# Designing a minibinder against CheW

An arginine on a loop of the chemotaxis protein CheW, from Planctomycetia, faces a cluster of aspartates on a 75-residue minibinder. The binder's first helix runs along that loop, while its second covers a neighbouring, largely hydrophobic surface.

Target sequence: MSTAAPTKSNEPQTGQFNSIGDTNVHISVDQIQLVTFRVGKVQLGINIDYVQEINRLMEYTPVPEASPHIHGVVNLRGEVVTVLDAHRIFDLPKPETMTTGRNLILKIDGERLGVLVDEVSDILTIRRDELATRPSNVREVDRRFIESVFLRENDVVVVVDPQGFLAAIDEFSL

Starting binder: MNFKDLTREENTVLRKELEATQRAIEAAYDTAHDIKDGLKPGSEKSHAVALAIPTLIIMYAQAAQKVRILKELNQ

Structure prediction before any mutation:
Amino acid sequence: MSTAAPTKSNEPQTGQFNSIGDTNVHISVDQIQLVTFRVGKVQLGINIDYVQEINRLMEYTPVPEASPHIHGVVNLRGEVVTVLDAHRIFDLPKPETMTTGRNLILKIDGERLGVLVDEVSDILTIRRDELATRPSNVREVDRRFIESVFLRENDVVVVVDPQGFLAAIDEFSL
Amino acid sequence: MNFKDLTREENTVLRKELEATQRAIEAAYDTAHDIKDGLKPGSEKSHAVALAIPTLIIMYAQAAQKVRILKELNQ
């Protein structure tokens, strides 16, 4: 006997990421998929396994005493989610207005957080052995966010370490 | 230059030059961070130095990729 599900609600369906994992399991163990995004002039990528959803700009509640690295908080289906400002995280100049930004909603070790970025673009499928290493002297402040670099013909993608964002929540929320 | 056209000796010279470039980039990266550490966070000067840091990391990766290619060809 199965537990009966409630009748279908009138709520609209959300984005494609909620269903992608089941239909795209053809990816081999040696491959990863990156969601690519842009902050200023830097193209970045994060393993799709950490990405729950991508949302348009929302009405953020400011956190008056928080670090500038905290853009604000949002209510996401009853859960309060802290949103990091990626320009402040990477110490890059911010645009005067942001009209096309996106929220990357991540789940990392059971914790949900948002990252406000300028643009989200394609999903790339790459092999792990195509990643170039970062400099051996990379300092902790960069190492916590930058895992590696993916290089292809005319593109450069900085691959981020999702744990850096989780650590940033702990550091900057206090 | 097409790396496949290099002699074994030319390959080795270029690879060593690129490895020296990697070390120079590491030094520039350390210097950029030392300068940034002495600047007010969020200031115009801090942002100017901060723009160089991802660029230096990318330049290192590009040199490293070329070194890897040269090593593969020299077999």
């Amino acid at each position: 006997m199965s537990t009966a599900a409630p009748t279908k609600s009138n709520e609209p369906q959300t984005g494609q990421f909620n269903s992608i994992g089941d239909t795209n399991v053809h990816i081999s163990v040696d491959q990863i998929q990156l969601v690519t995004f842009r902050v200023g002039k830097v193209q970045l990528g994060i393993n799709i396994d950490y990405v729950q959803e991508i949302n348009r700009l929302m009405e953020y509640t400011p956190v008056p005493e928080a670090s500038p690295h905290i853009h604000g908080v949002v209510n996401l289906r009853g859960e309060v989610v802290t949103v990091l400002d990626a320009h402040r995280i990477f110490d890059l100049p911010k645009p005067e207005t942001m009209t096309t930004g996106r929220n990357l909603i991540l789940k990392i070790d059971g914790e949900r957080l948002g990252v406000l970025v300028d643009e989200v673009s394609d999903i790339l499928t790459i092999r792990r052995d195509e990643l170039a290493t970062r400099p051996s002297n990379v300092r902790e402040v960069d190492r916590r966010f930058i895992e590696s670099v993916f290089l292809r013909e005319n593109d450069v993608v900085v691959v981020v370490d999702p744990q850096g964002f989780l650590a940033a929540i702990d550091e900057f929320s206090l | 230059m097409n790396f496949k056209d290099l002699t074994r000796e030319e390959n080795t010279v270029l690879r060593k030059e690129l490895e020296a470039t990697q070390r120079a980039i590491e030094a520039a990266y350390d210097t950029a961070h030392d300068i940034k550490d002495g600047l007010k966070p969020g200031s115009e000067k801090s942002h100017a130095v901060a723009l160089a840091i991802p660029t230096l990391i990318i330049m290192y990766a590009q040199a490293a990729q070329k070194v890897r290619i040269l090593k593969e060809l020299n077999q």

The structures and binding effects described here are model predictions, and experiments might show something different.

The arginine is target R139, and its partners are binder D30, D34 and D37. Each round makes one or two replacements in the binder and compares the result with the best design so far.

## Round 1: Y29->H and D37->Q

What happens when the first helix takes a smaller ring at 29 and a neutral amide at 37?

Prediction: The pair gives a predicted loss. Binder Y29 lies against target N137, V138, R139 and D142, hydrogen bonding to D142 and the R139 backbone, while D37 forms a salt bridge with R139. The variant cannot be placed reliably, so its contacts are unknown. Shorter reach, lost charge or both could be responsible.

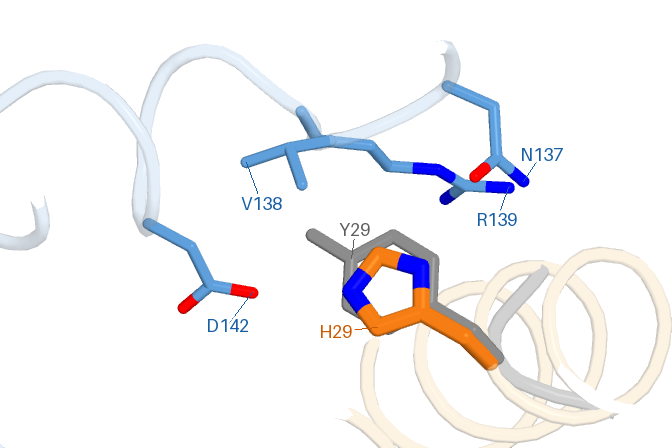
Y29->H laid onto the earlier pose, with the old side chain gray, the new one orange, and target N137, V138, R139 and D142 blue. The close-ups each come from a single predicted structure, whose polar contacts are dashed; the discussion ignores those that don't recur across predictions.

## Round 2: E26->L

How does leucine fare in place of this first-helix glutamate?

Prediction: The predicted effect is negative. Binder E26 hydrogen bonds to target S136 and rests against N137, with a backbone hydrogen bond there too. The leucine variant has no dependable pose, but a hydrocarbon side chain plausibly suits this polar loop less well.

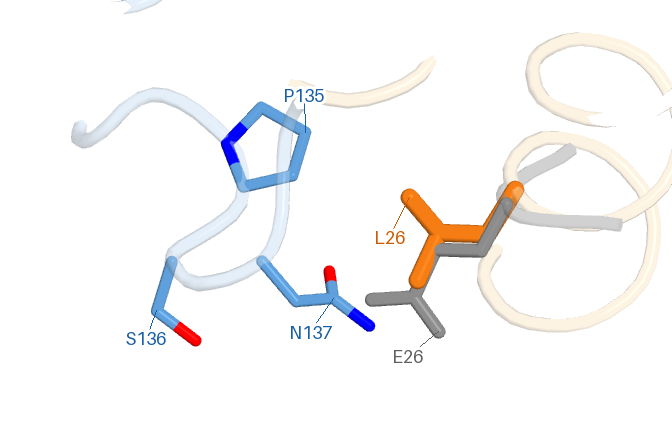
E26->L beside target P135, S136 and N137.

## Round 3: D30->E and I53->L

What comes of lengthening an acid on the first helix and moving a branch point on the second?

Prediction: A predicted loss follows. Binder D30 hydrogen bonds to target N137 and pairs with R139, whereas I53 only grazes target D142. Glutamate keeps the charge but may carry it too far. The new arrangement is uncertain, and neither replacement can be blamed alone.

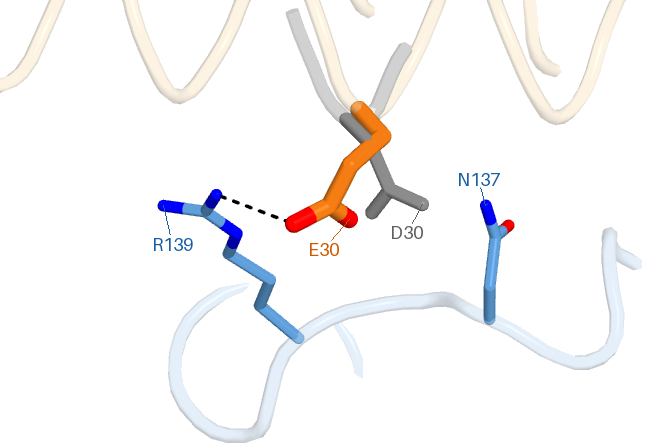
D30->E beside target N137 and R139.

## Round 4: E26->D and Q62->H

How does a shorter acid at 26 combine with histidine on the second helix?

Prediction: Together they have a negative predicted effect. Aspartate might fall short of target S136 and N137, and a rigid ring might fit against target L151 less easily than Q62 does. Without a reliable model of this complex, both ideas remain guesses.

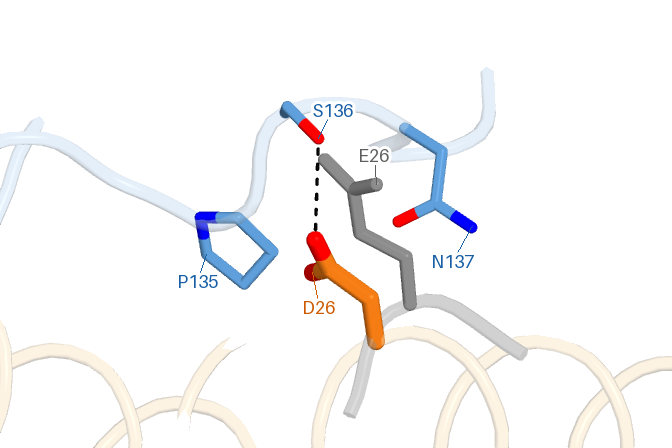
E26->D near target P135, S136 and N137.

## Round 5: Q65->I

What does isoleucine do in place of this second-helix glutamine?

Prediction: It brings a predicted loss, so the starting design stays. Binder Q65 leans on target L151, a seemingly natural partner for a hydrophobic residue. Yet the variant finds no convincing pose, and the contacts do not explain why.

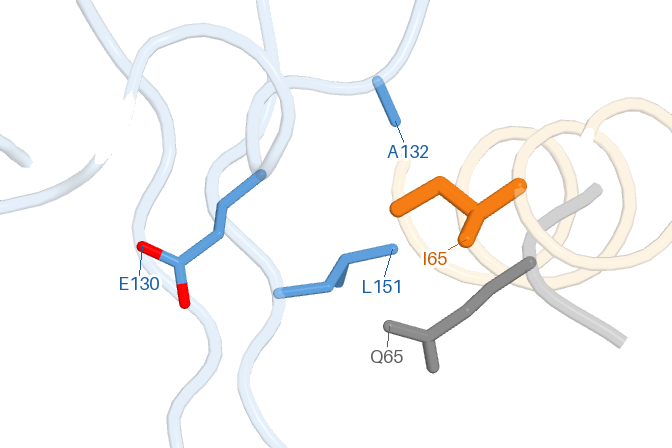
Q65->I with target E130, A132 and L151.

## Round 6: H33->R

What changes when arginine replaces this first-helix histidine?

Prediction: The result is a large predicted gain, and R33 is carried forward. Binder H33 touches target R139 and hydrogen bonds to D142. Arginine keeps the R139 contact, reaches V141 and forms a salt bridge with D142. Its positive charge and longer chain probably both help.

Elsewhere, binder G42 gains a backbone hydrogen bond to target D91, and I57 meets target R134 and V138. Binder E26 loses its hydrogen bond to S136, so that bond appears dispensable here.

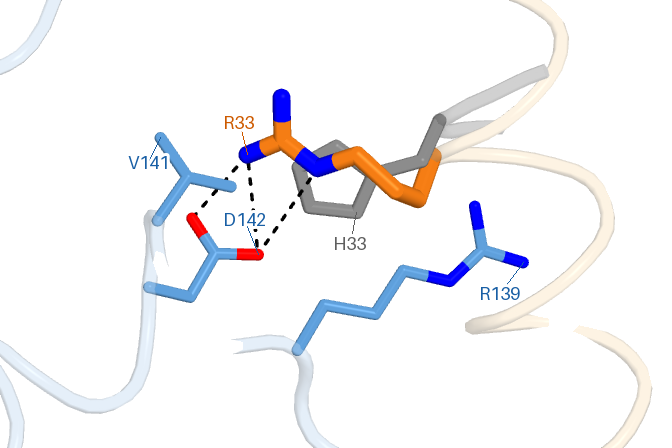
H33->R with target R139, V141 and D142.

## Round 7: A50->S and Q65->L

How does the second helix respond to a hydroxyl at 50 and leucine at 65?

Prediction: Against the new best design so far, the predicted effect is strongly negative. Binder A50 sits against target D91, and Q65 against target L151. Serine adds polarity and leucine removes it, but the variant's placement is unresolved, and this round cannot separate their effects.

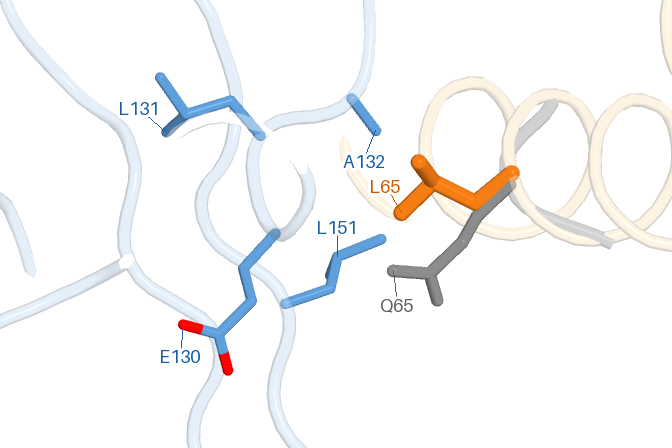
Q65->L laid onto the earlier pose, near target E130, L131, A132 and L151.

## Round 8: E26->Y and Q62->V

What follows from an aromatic ring at 26 and valine at 62?

Prediction: There is a large predicted loss. Binder E26 contacts target N137 and Q62 contacts target L151, while their replacements cannot be located with confidence. Tyrosine may be too bulky for the loop, and valine is short and generally less favourable in helices. Either could matter.

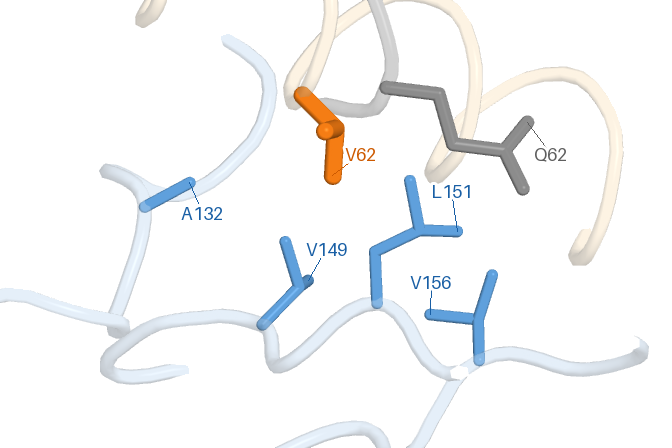
Q62->V among target A132, V149, L151 and V156.

## Round 9: E26->D and D30->E

What if these first-helix acids exchange lengths?

Prediction: The exchange has a strongly negative predicted effect. Both original residues engage target N137, and D30 also pairs with R139. No trustworthy pose emerges, although total charge is unchanged. This suggests that carboxylate position matters, without showing which replacement costs more.

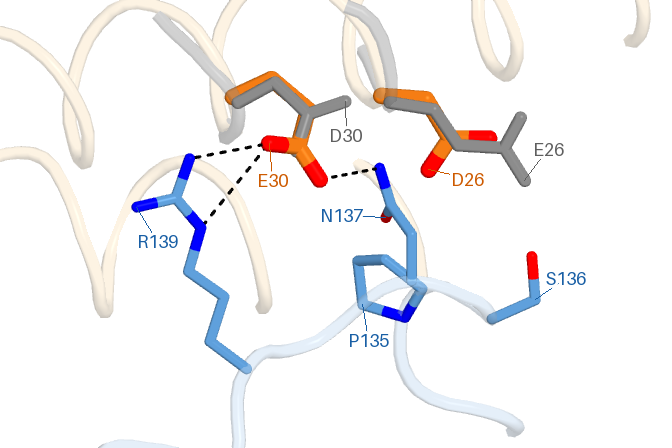
D30->E and E26->D along target P135, S136, N137 and R139.

## Round 10: Q65->L

How does leucine at 65 fare on its own?

Prediction: Alone, it gives a large predicted loss. Whether it keeps glutamine's contact with target L151 is unknown because the pose is uncertain, and the cause is unclear. This replacement could account for round 7, leaving the effect of A50->S open.

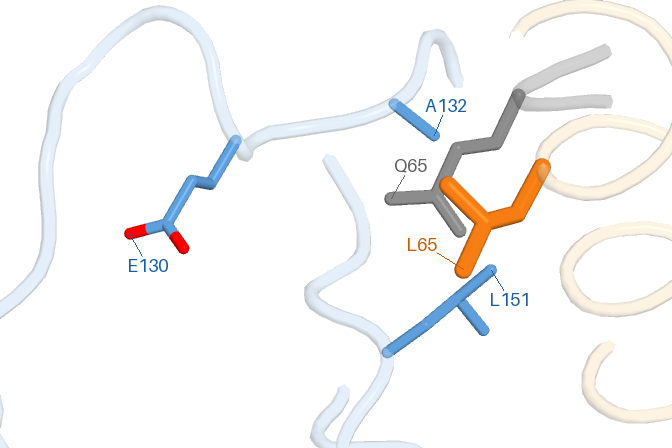
Q65->L beside target E130, A132 and L151.

## Round 11: Y29->V

What happens when valine takes the place of this first-helix tyrosine?

Prediction: The predicted loss is large. Binder Y29 spans target N137, V138, R139 and D142, combining broad packing with hydrogen bonds. The variant has no reliable placement, but valine lacks both ring and hydroxyl and probably cannot cover the same surface.

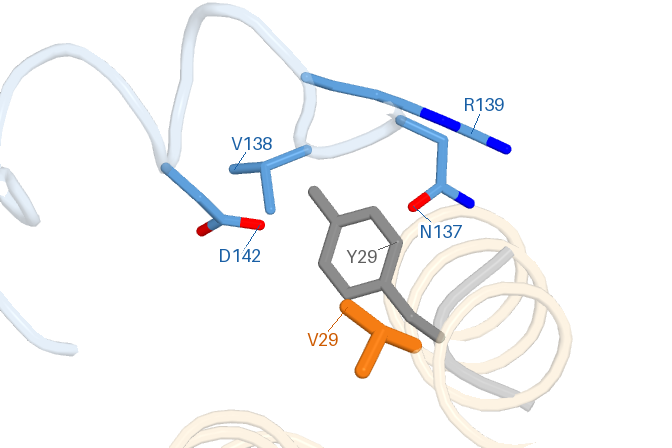
Y29->V laid onto the earlier pose, with target N137, V138, R139 and D142.

## Round 12: R33->L

How does leucine compare with arginine at 33?

Prediction: Its predicted effect is strongly negative. Binder R33 lies along target R139 and V141 and pairs with D142. Leucine's contacts are unresolved, but its side chain can offer D142 neither arginine's salt bridge nor histidine's hydrogen bond, a likely reason for the result.

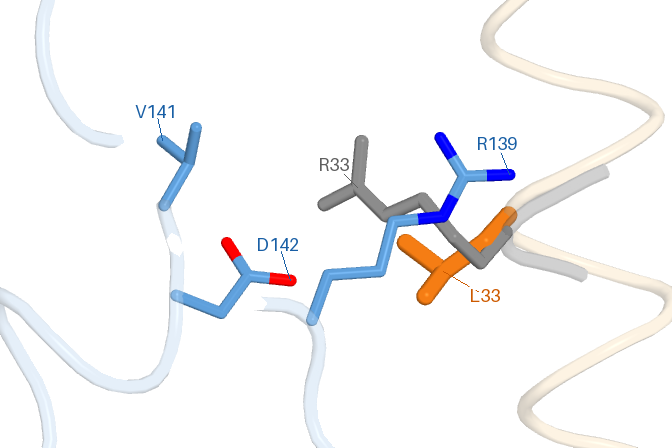
R33->L near target R139, V141 and D142.

## Round 13: D30->Q and D34->Q

What is the effect of turning these first-helix aspartates into neutral amides?

Prediction: A large predicted loss results. Both aspartates form salt bridges with target R139. Glutamine can hydrogen bond, but it is longer and uncharged, so it presumably complements the arginine less well. The pose is doubtful, and each replacement's share is unknown.

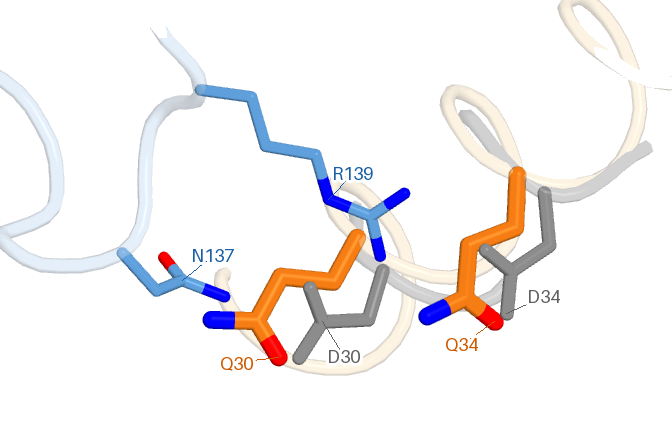
D30->Q and D34->Q laid onto the earlier pose, beside target N137 and R139.

## Round 14: P54->F and Q65->L

What happens when the second helix takes phenylalanine at 54 and leucine at 65?

Prediction: The pair gives a large predicted gain, and both are carried forward. Binder P54 touches target V42, whereas F54 reaches V42, F90, L92, I146 and V158. L65 rests on target L151, as glutamine does.

This variant differs from that of round 10 only at 54, which points to phenylalanine as the source of the gain. Its ring probably fills a hydrophobic pocket, and removing proline may also steady the helix. Whether L65 helps or hinders alongside F54 is untested.

Elsewhere, binder E26 regains its hydrogen bond to target S136, Y60 meets target T133, and R68 hydrogen bonds to the backbone of target L131. Binder I57 loses contact with target R134 and V138.

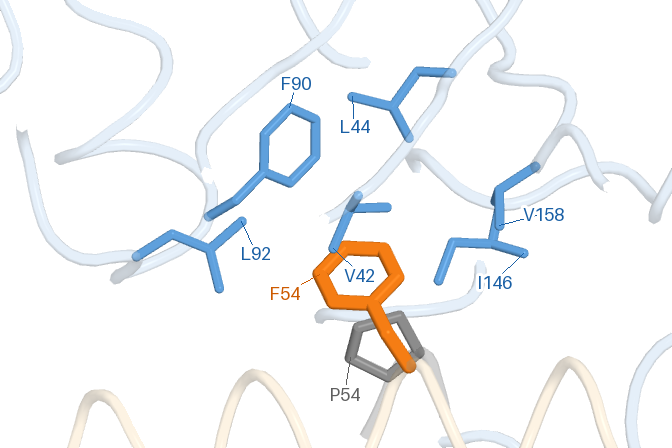
P54->F among target V42, L44, F90, L92, I146 and V158.

## Round 15: S46->Q

What does a longer polar side chain do early in the second helix?

Prediction: The predicted effect is about neutral, and S46 stays. Serine's hydrogen bond to target D91 gives way to glutamine packing against it. Binder G42 and H47 also lose their D91 contacts, and D37 loses its salt bridge with target R139. These interactions may contribute little, or the new packing may offset their loss.

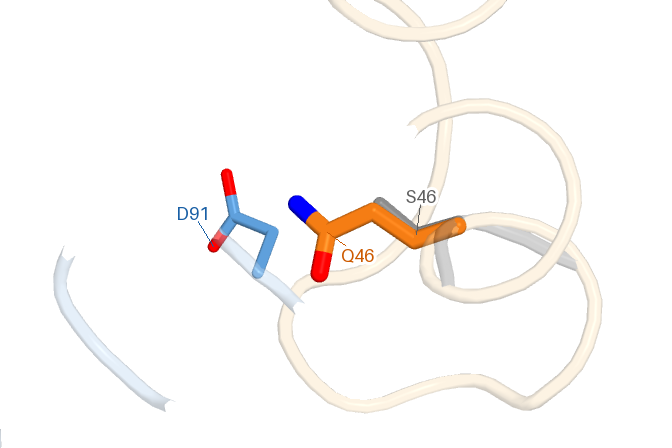
S46->Q beside target D91.

## The final design: H33->R, P54->F and Q65->L

The design from round 14 is the best overall, with a large predicted gain over the start and a confidently modelled interface.

Final binder: MNFKDLTREENTVLRKELEATQRAIEAAYDTARDIKDGLKPGSEKSHAVALAIFTLIIMYAQAALKVRILKELNQ

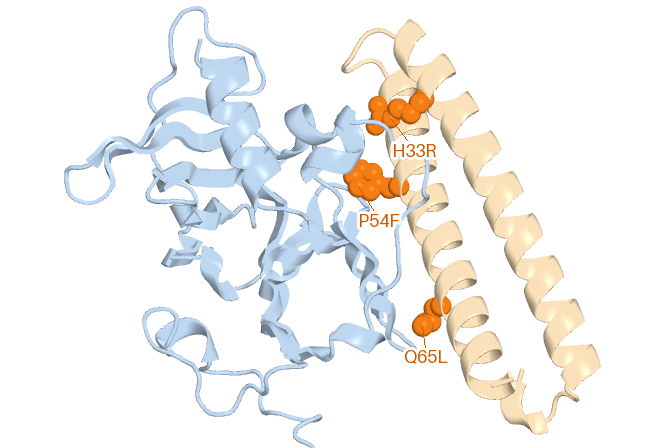
The whole final complex, with the target pale blue, the binder pale orange and the side chains that differ from the start as orange spheres.

## What this target wants from a binder

On the binder's first helix, the predictions favor well-placed polar groups: tyrosine at 29 across the target loop, arginine at 33 opposite target D142, and glutamate at 26 beside target N137. They also favor keeping the aspartates at 30, 34 and 37 around target R139, although these are changed only in paired replacements and the D37 salt bridge may be expendable.

On the second helix, they favor a large hydrophobic ring at 54, reaching the pocket around target V42, F90 and I146. Binder I57, I58, Y60 and A61 extend the modelled packing but are untested, while position 46 accepts serine or glutamine.

The predictions argue against shrinking Y29, putting leucine at 26 or 33, and resizing or neutralizing the acids facing the loop. Nor does a hydrophobic neighbour guarantee a gain: beside target L151, isoleucine or leucine at binder position 65 gives a predicted loss when introduced alone.